# Shaping a nanobody against a Gordonibacter protein

The target is a predicted metal-binding protein from Gordonibacter, or possibly one domain of it.

Target sequence: MDARRGAFVCELAARTRNRGFTHYGCTPATSLSVNPAVRSLCAENRCQSYGRNWTCPPACGTLDDFSAALASRSVALVVQTVGQLEDEFDVEGMMAAERVHKERFAVLAQDALDGFNTGRQGLGSGIPRPLPLSAGACTLCTTCSCPDAPCRHPDRALVSMEAAGLMVSEACETAGLPYYHGPGAISYTSCILL

Starting nanobody: EVQLLESGGGLVQPGGSLRLSCAASGFTFDKYYESWVRQAPGKGPEWVSGIYGPTGRIYYARSVKGRFTISRDNSKNTLYLQMNSLRAEDTAVYYCARTDDPDSDLASLDDYDYRGQGTLVTVSS

The target's site is mostly loop, centred on Pro147 to Asp155, with Trp54 nearby. Its Pro150 and Pro154 offer nonpolar rings among charged neighbours. Numbering runs sequentially along each chain, without an antibody scheme.

All structures and binding outcomes here are computed, not measured, and may be mistaken. Each design mutates the baseline, the best nanobody so far. CDR1, CDR2 and CDR3 are its binding loops.

## Methionine in place of Tyr52, glycine in place of Pro102

What happens when CDR2 and CDR3 each trade a ring for flexibility?

Prediction: The design is expected to be a much weaker binder. Both rings rest on target Pro154, and Tyr52 hydrogen-bonds to target Asp155. Losing that support may be the cause, though the new pose is uncertain.

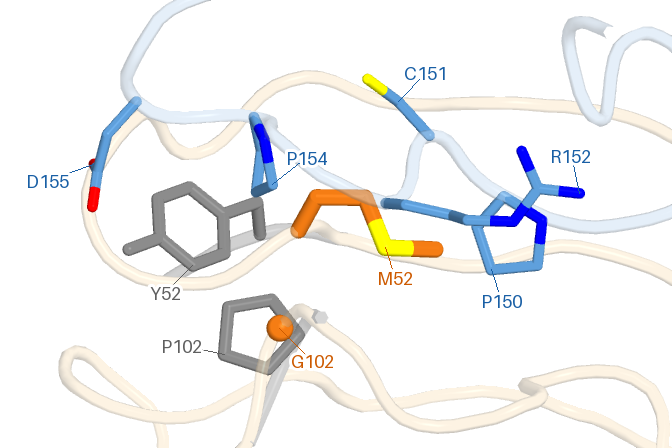
Met52 and Gly102 overlaid on the earlier pose near target Pro154 and Asp155, with old side chains gray, new ones orange and target residues blue. Each close-up shows one of several predicted models, with close polar atoms joined by dashes; the discussion ignores those that don't recur across predictions.

## Aspartate in place of Pro102, valine in place of Leu106, phenylalanine in place of Ala107

How does CDR3 take added charge and redistributed bulk?

Prediction: By the model, binding is less likely. Pro102 and Leu106 cover target Pro154 and Pro150 respectively, while Ala107 only grazes the site. An acid and a shorter branch may cover prolines poorly, but no reliable pose confirms this.

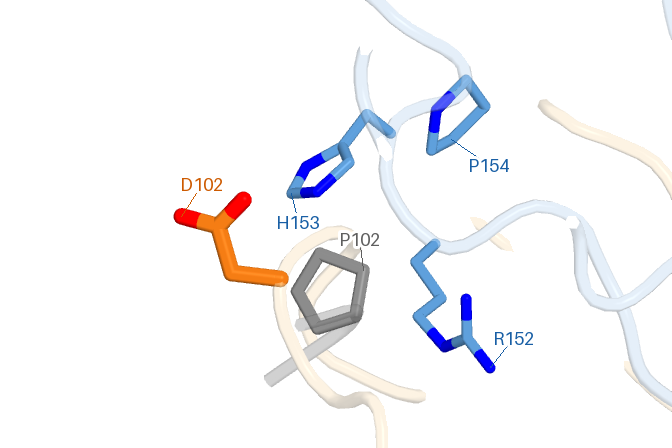
Asp102 near target Arg152, His153 and Pro154.

## Tryptophan in place of Tyr59, glutamine in place of Ser104 and Tyr112

What about a larger CDR2 ring with two CDR3 amides?

Prediction: This nanobody is predicted to bind much more weakly, and its placement is unclear. Tyr59 nestles against target Trp54, Pro150 and Cys151, whereas the other two hardly reach the target. Suspicion therefore falls on position 59, without proof.

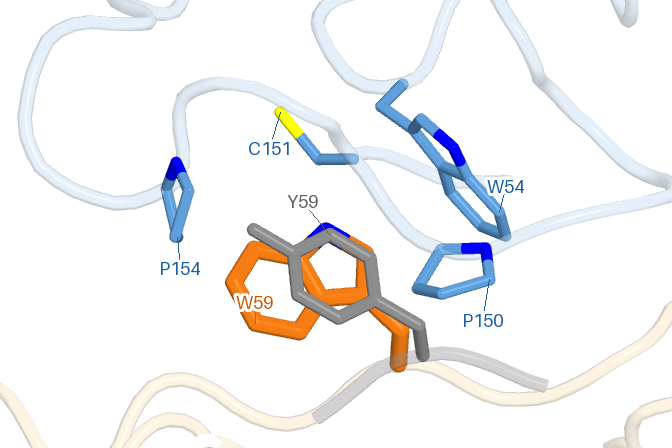
Trp59 near target Trp54, Pro150 and Cys151.

## Methionine in place of Tyr33

Does this CDR1 position prefer a ring or a flexible chain?

Prediction: With methionine, the nanobody is expected to be a much stronger binder, and it becomes the baseline. Tyr33 lies on target Pro150 and hydrogen-bonds to the Cys151 backbone. Met33 gives up that bond but reaches both target Pro150 and Pro154. A pliable, nonpolar chain plausibly fits the two rings better.

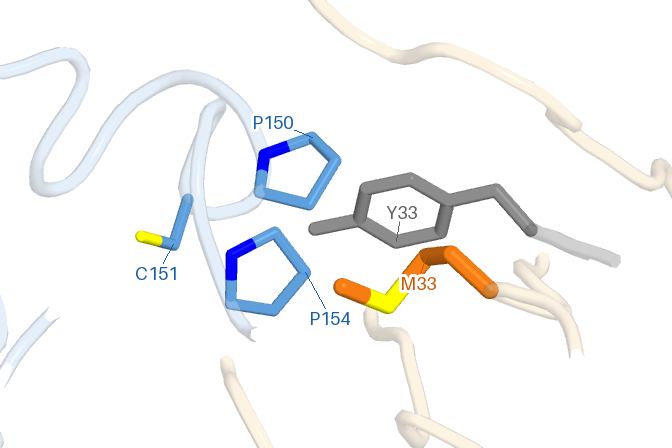
Met33 near target Pro150, Cys151 and Pro154.

## Tryptophan in place of Tyr52, lysine in place of Ala107

What follows from a broader CDR2 ring and a positive charge in CDR3?

Prediction: The design is predicted to bind more tightly, and both mutations join the baseline. Trp52 keeps tyrosine's packing against target Pro154 and Asp155, while neither residue at 107 makes a lasting contact. The wider ring may help, but the two effects cannot be separated.

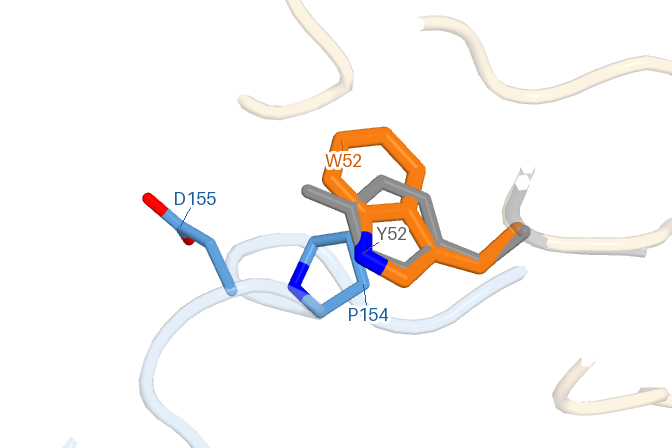
Trp52 near target Pro154 and Asp155.

## Glutamine in place of Arg57, alanine in place of Tyr59, isoleucine in place of Leu106

What if two CDR2 side chains shrink and a CDR3 branch moves?

Prediction: Binding becomes far less likely, by the model, and no dependable pose emerges. In the baseline, Arg57 hydrogen-bonds to the backbone of target Trp54 and Ala59, Tyr59 meets target Trp54 and Cys151, and Leu106 covers target Pro150. Removing the tyrosine ring probably sacrifices the most packing.

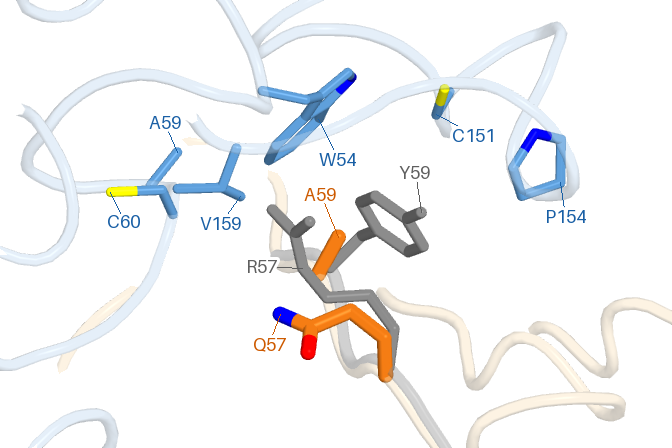
Gln57 and Ala59 overlaid on the earlier pose near target Trp54, Ala59 and Cys151.

## Glycine in place of Pro54, isoleucine in place of Arg57

How does CDR2 fare with more freedom and less charge?

Prediction: The design is expected to bind about as well, so the baseline stays. Arg57's backbone hydrogen bonds disappear, and Ile57 merely brushes target Pro154. Binder positions 54 and 55 also lose touch with target Arg129. These contacts appear dispensable here.

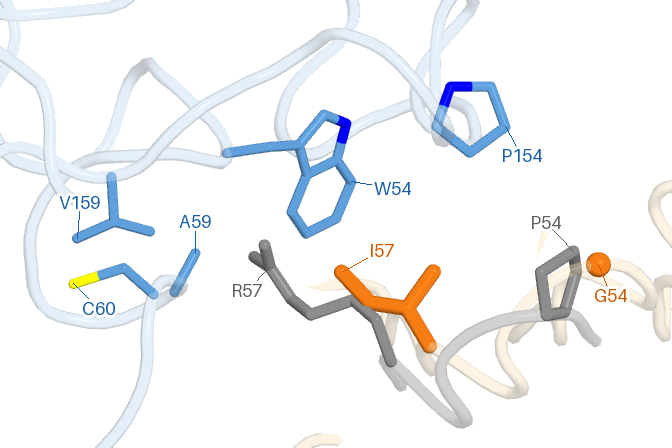
Gly54 and Ile57 with target Trp54, Ala59 and Pro154.

## Arginine in place of Tyr59

Can a long, charged side chain stand in for this CDR2 ring?

Prediction: A much weaker binder is expected. The new pose is unresolved, but this lone mutation shows that the position matters. Arginine probably cannot reproduce tyrosine's fit against target Trp54 and Cys151.

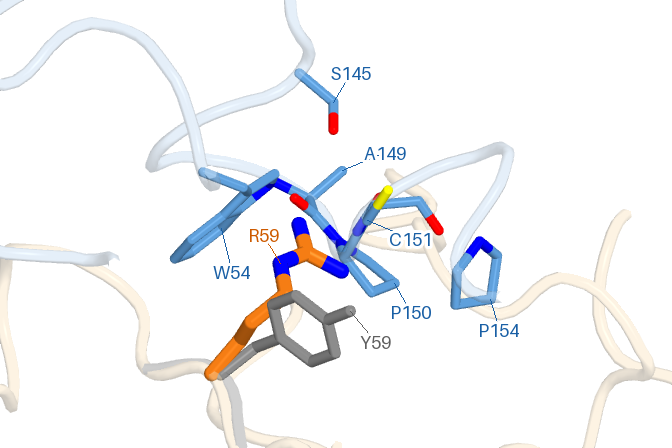
Arg59 overlaid on the earlier pose near target Trp54, Pro150 and Cys151.

## Tyrosine in place of Pro54, leucine in place of Asp103

What does extra nonpolar bulk do in CDR2 and CDR3?

Prediction: The nanobody is predicted to bind far more weakly. Pro54 skims target Arg129, and Asp103 leans on target His153. Tyrosine might crowd the edge, or leucine might suit a polar neighbour poorly; without a trustworthy pose, both remain guesses.

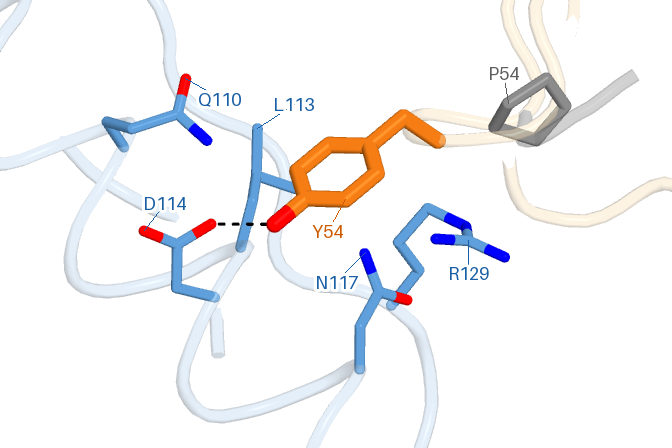
Tyr54 near target Leu113, Asn117 and Arg129.

## Phenylalanine in place of Trp52, valine in place of Gly53, glutamate in place of Pro54

What comes of rewriting three consecutive CDR2 residues?

Prediction: The model makes this design less likely to bind. Phe52 still meets target Pro154 and Asp155, and position 53 stays out of contact. Glu54 forms a salt bridge with target Arg129, while binder Thr55 loses its packing there. Exposed salt bridges often contribute little, perhaps too little to offset a smaller ring.

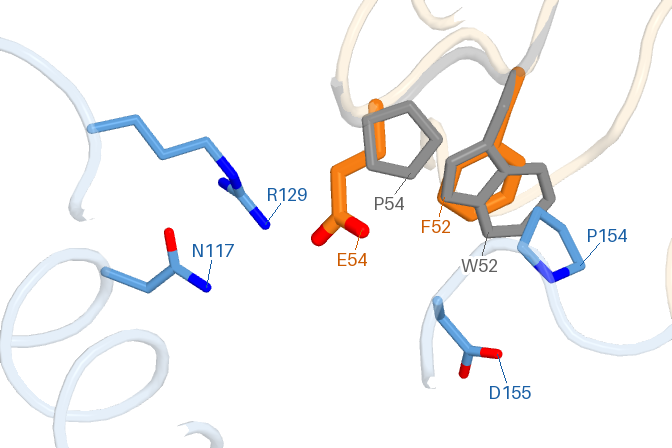
Phe52 and Glu54 near target Arg129, Pro154 and Asp155.

## Tryptophan in place of Arg57, asparagine in place of Tyr59

Can CDR2 carry its aromatic ring two positions earlier?

Prediction: Weaker binding is predicted. Trp57 exchanges arginine's hydrogen bonds for packing against target Trp54, Cys151, Pro154 and Ala157. Asn59 still touches target Trp54 and now hydrogen-bonds to the Cys151 backbone. These new contacts may not make up for tyrosine's fit.

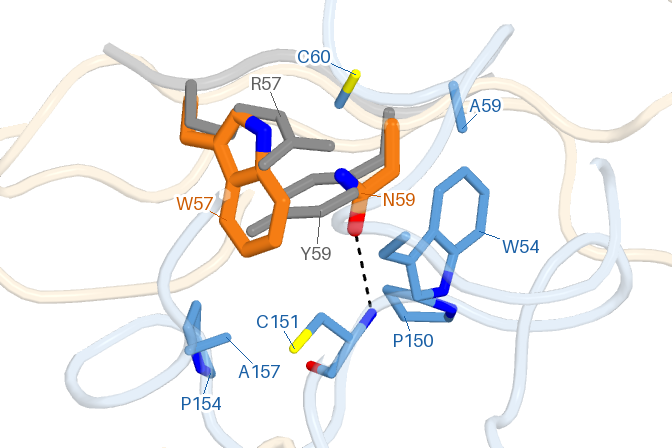
Trp57 and Asn59 near target Trp54, Cys151 and Pro154.

## Serine in place of Phe29, aspartate in place of Gly56, threonine in place of Ser104

What happens with one mutation in each CDR?

Prediction: This design is expected to be a stronger binder and becomes the baseline. None of the old residues holds a steady contact, and of the new ones only Thr104 grazes the target, at Arg152. Elsewhere, Tyr59 gains target Pro150 and Lys107 settles against target Asp148 and Ala149, while Thr55 leaves target Arg129. The benefit may come indirectly, through shifted loops.

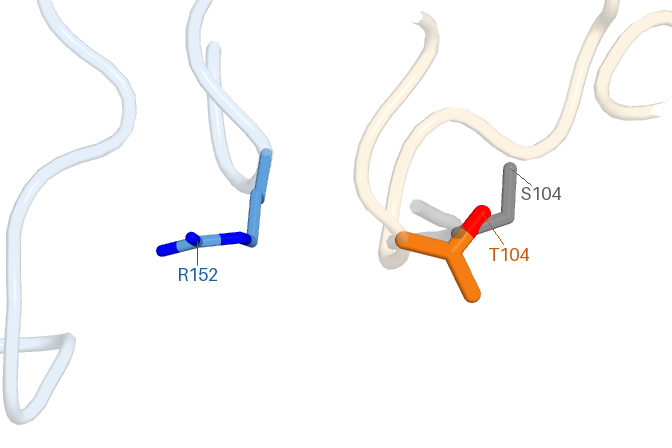
Thr104 near target Arg152.

## Tyrosine in place of Trp52, threonine in place of Lys107

What if CDR2 regains its original ring while a CDR3 side chain shortens?

Prediction: The design is predicted to bind more weakly. Tyr52 touches target Asp155 as well as Pro154, and position 107 trades target Asp148 for Arg152. Although binder Thr55 and Leu106 gain contacts, Met33 and Tyr59 lose target Pro150, and Pro102 loses target Pro154. Poorer coverage of the prolines may explain the decline.

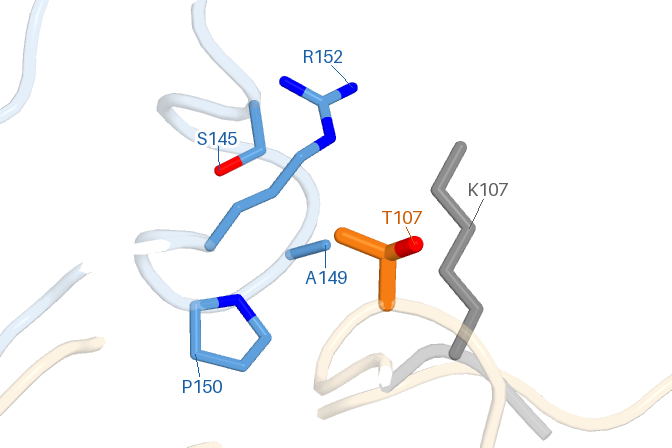
Thr107 near target Ala149 and Arg152, with the old binder overlaid on the new pose.

## Lysine in place of Trp52

How does a positive charge suit this CDR2 position?

Prediction: The nanobody is far less likely to bind, by the model, and cannot be placed reliably. Lysine could in principle pair with target Asp155, but tryptophan's flat face against target Pro154 seems more valuable.

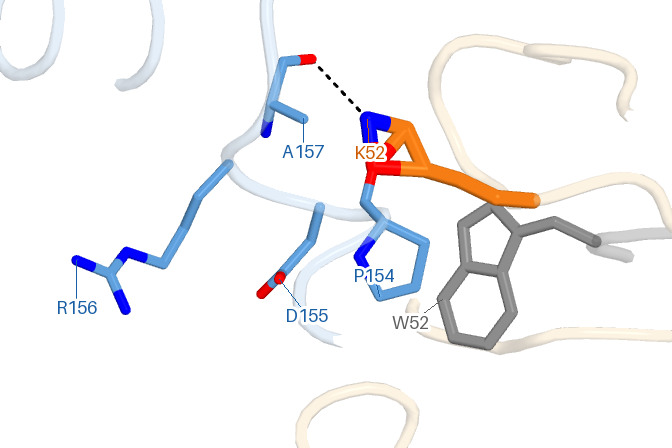
Lys52 near target Pro154, Asp155 and Arg156.

## Tyrosine in place of Ser35 and Lys107, isoleucine in place of Tyr59

What if CDR1 and CDR3 gain rings while CDR2 gives one up?

Prediction: This is expected to be a much weaker binder, with an uncertain pose. Isoleucine removes the ring lying against target Trp54, Pro150 and Cys151. The tyrosines may also crowd the spots where Ser35 brushes target Pro150 and Lys107 meets target Asp148 and Ala149.

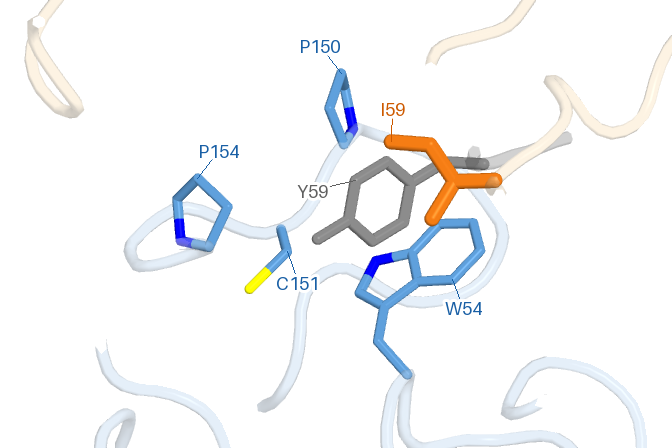
Ile59 near target Trp54, Pro150 and Cys151.

## Glutamate in place of Pro102, asparagine in place of Asp105

Can a negative charge move along CDR3?

Prediction: Much weaker binding is predicted. Pro102 rests on target Pro154, and Asp105 forms a salt bridge with target Arg152. The mutations remove that ring and that charge pair. Either loss could matter, and no convincing pose distinguishes them.

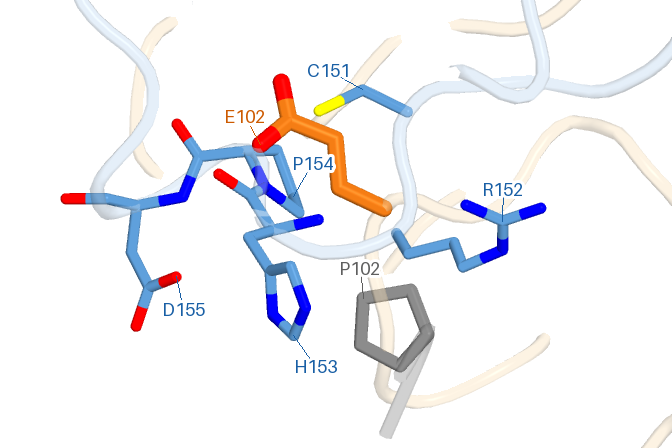
Glu102 overlaid on the earlier pose near target Arg152 and Pro154.

## Threonine in place of Gly53

Does adding a side chain here in CDR2 matter?

Prediction: By the model, binding is about equally likely, and the baseline stays. Neither residue steadily touches the target. Binder Thr55 regains target Arg129, without evident benefit.

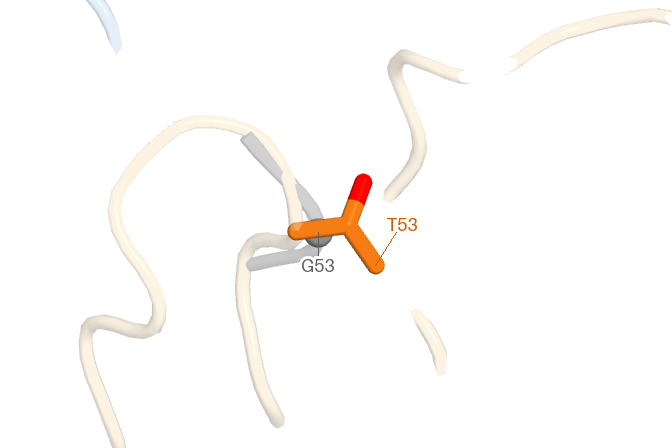
Thr53, with no target residue close enough to draw.

## What this target wants from a binder

The best design carries Ser29, Met33, Trp52, Asp56, Thr104 and Lys107. It is predicted to bind much more tightly than the starting nanobody, with a confidently modelled interface.

Final sequence: EVQLLESGGGLVQPGGSLRLSCAASGFTSDKYMESWVRQAPGKGPEWVSGIWGPTDRIYYARSVKGRFTISRDNSKNTLYLQMNSLRAEDTAVYYCARTDDPDTDLKSLDDYDYRGQGTLVTVSS

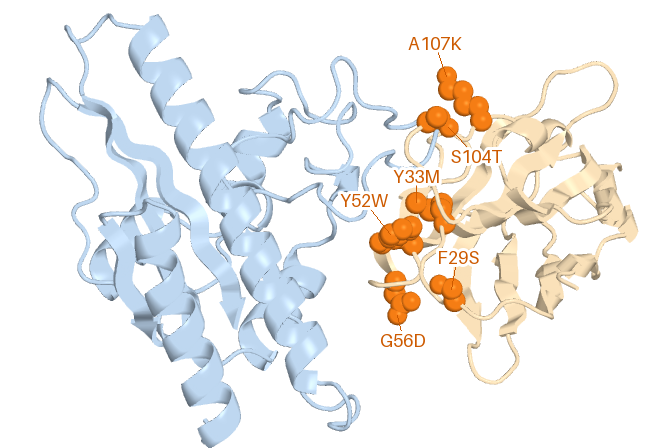
The final complex, with the target pale blue, the binder pale orange and mutated side chains as orange spheres.

The predictions favor close, nonpolar coverage of target Pro150, Pro154 and Trp54. On the binder, that means flexible methionine at 33, a broad aromatic ring at 52 and tyrosine at 59, the positions where single mutations have large effects.

They also favor keeping binder Pro102 and Leu106 on the prolines, Asp105 opposite target Arg152, and Lys107 against target Asp148 and Ala149, though this evidence comes from combined mutations. The binder's framework residues Trp47 and Arg62 add packing but remain untested.

Binder positions 53, 54 and 57 tolerate some substitutions. The predictions argue against positive charge at 52 or 59, against designs with an acid at 102, and against trading well-fitted rings for extra contacts elsewhere.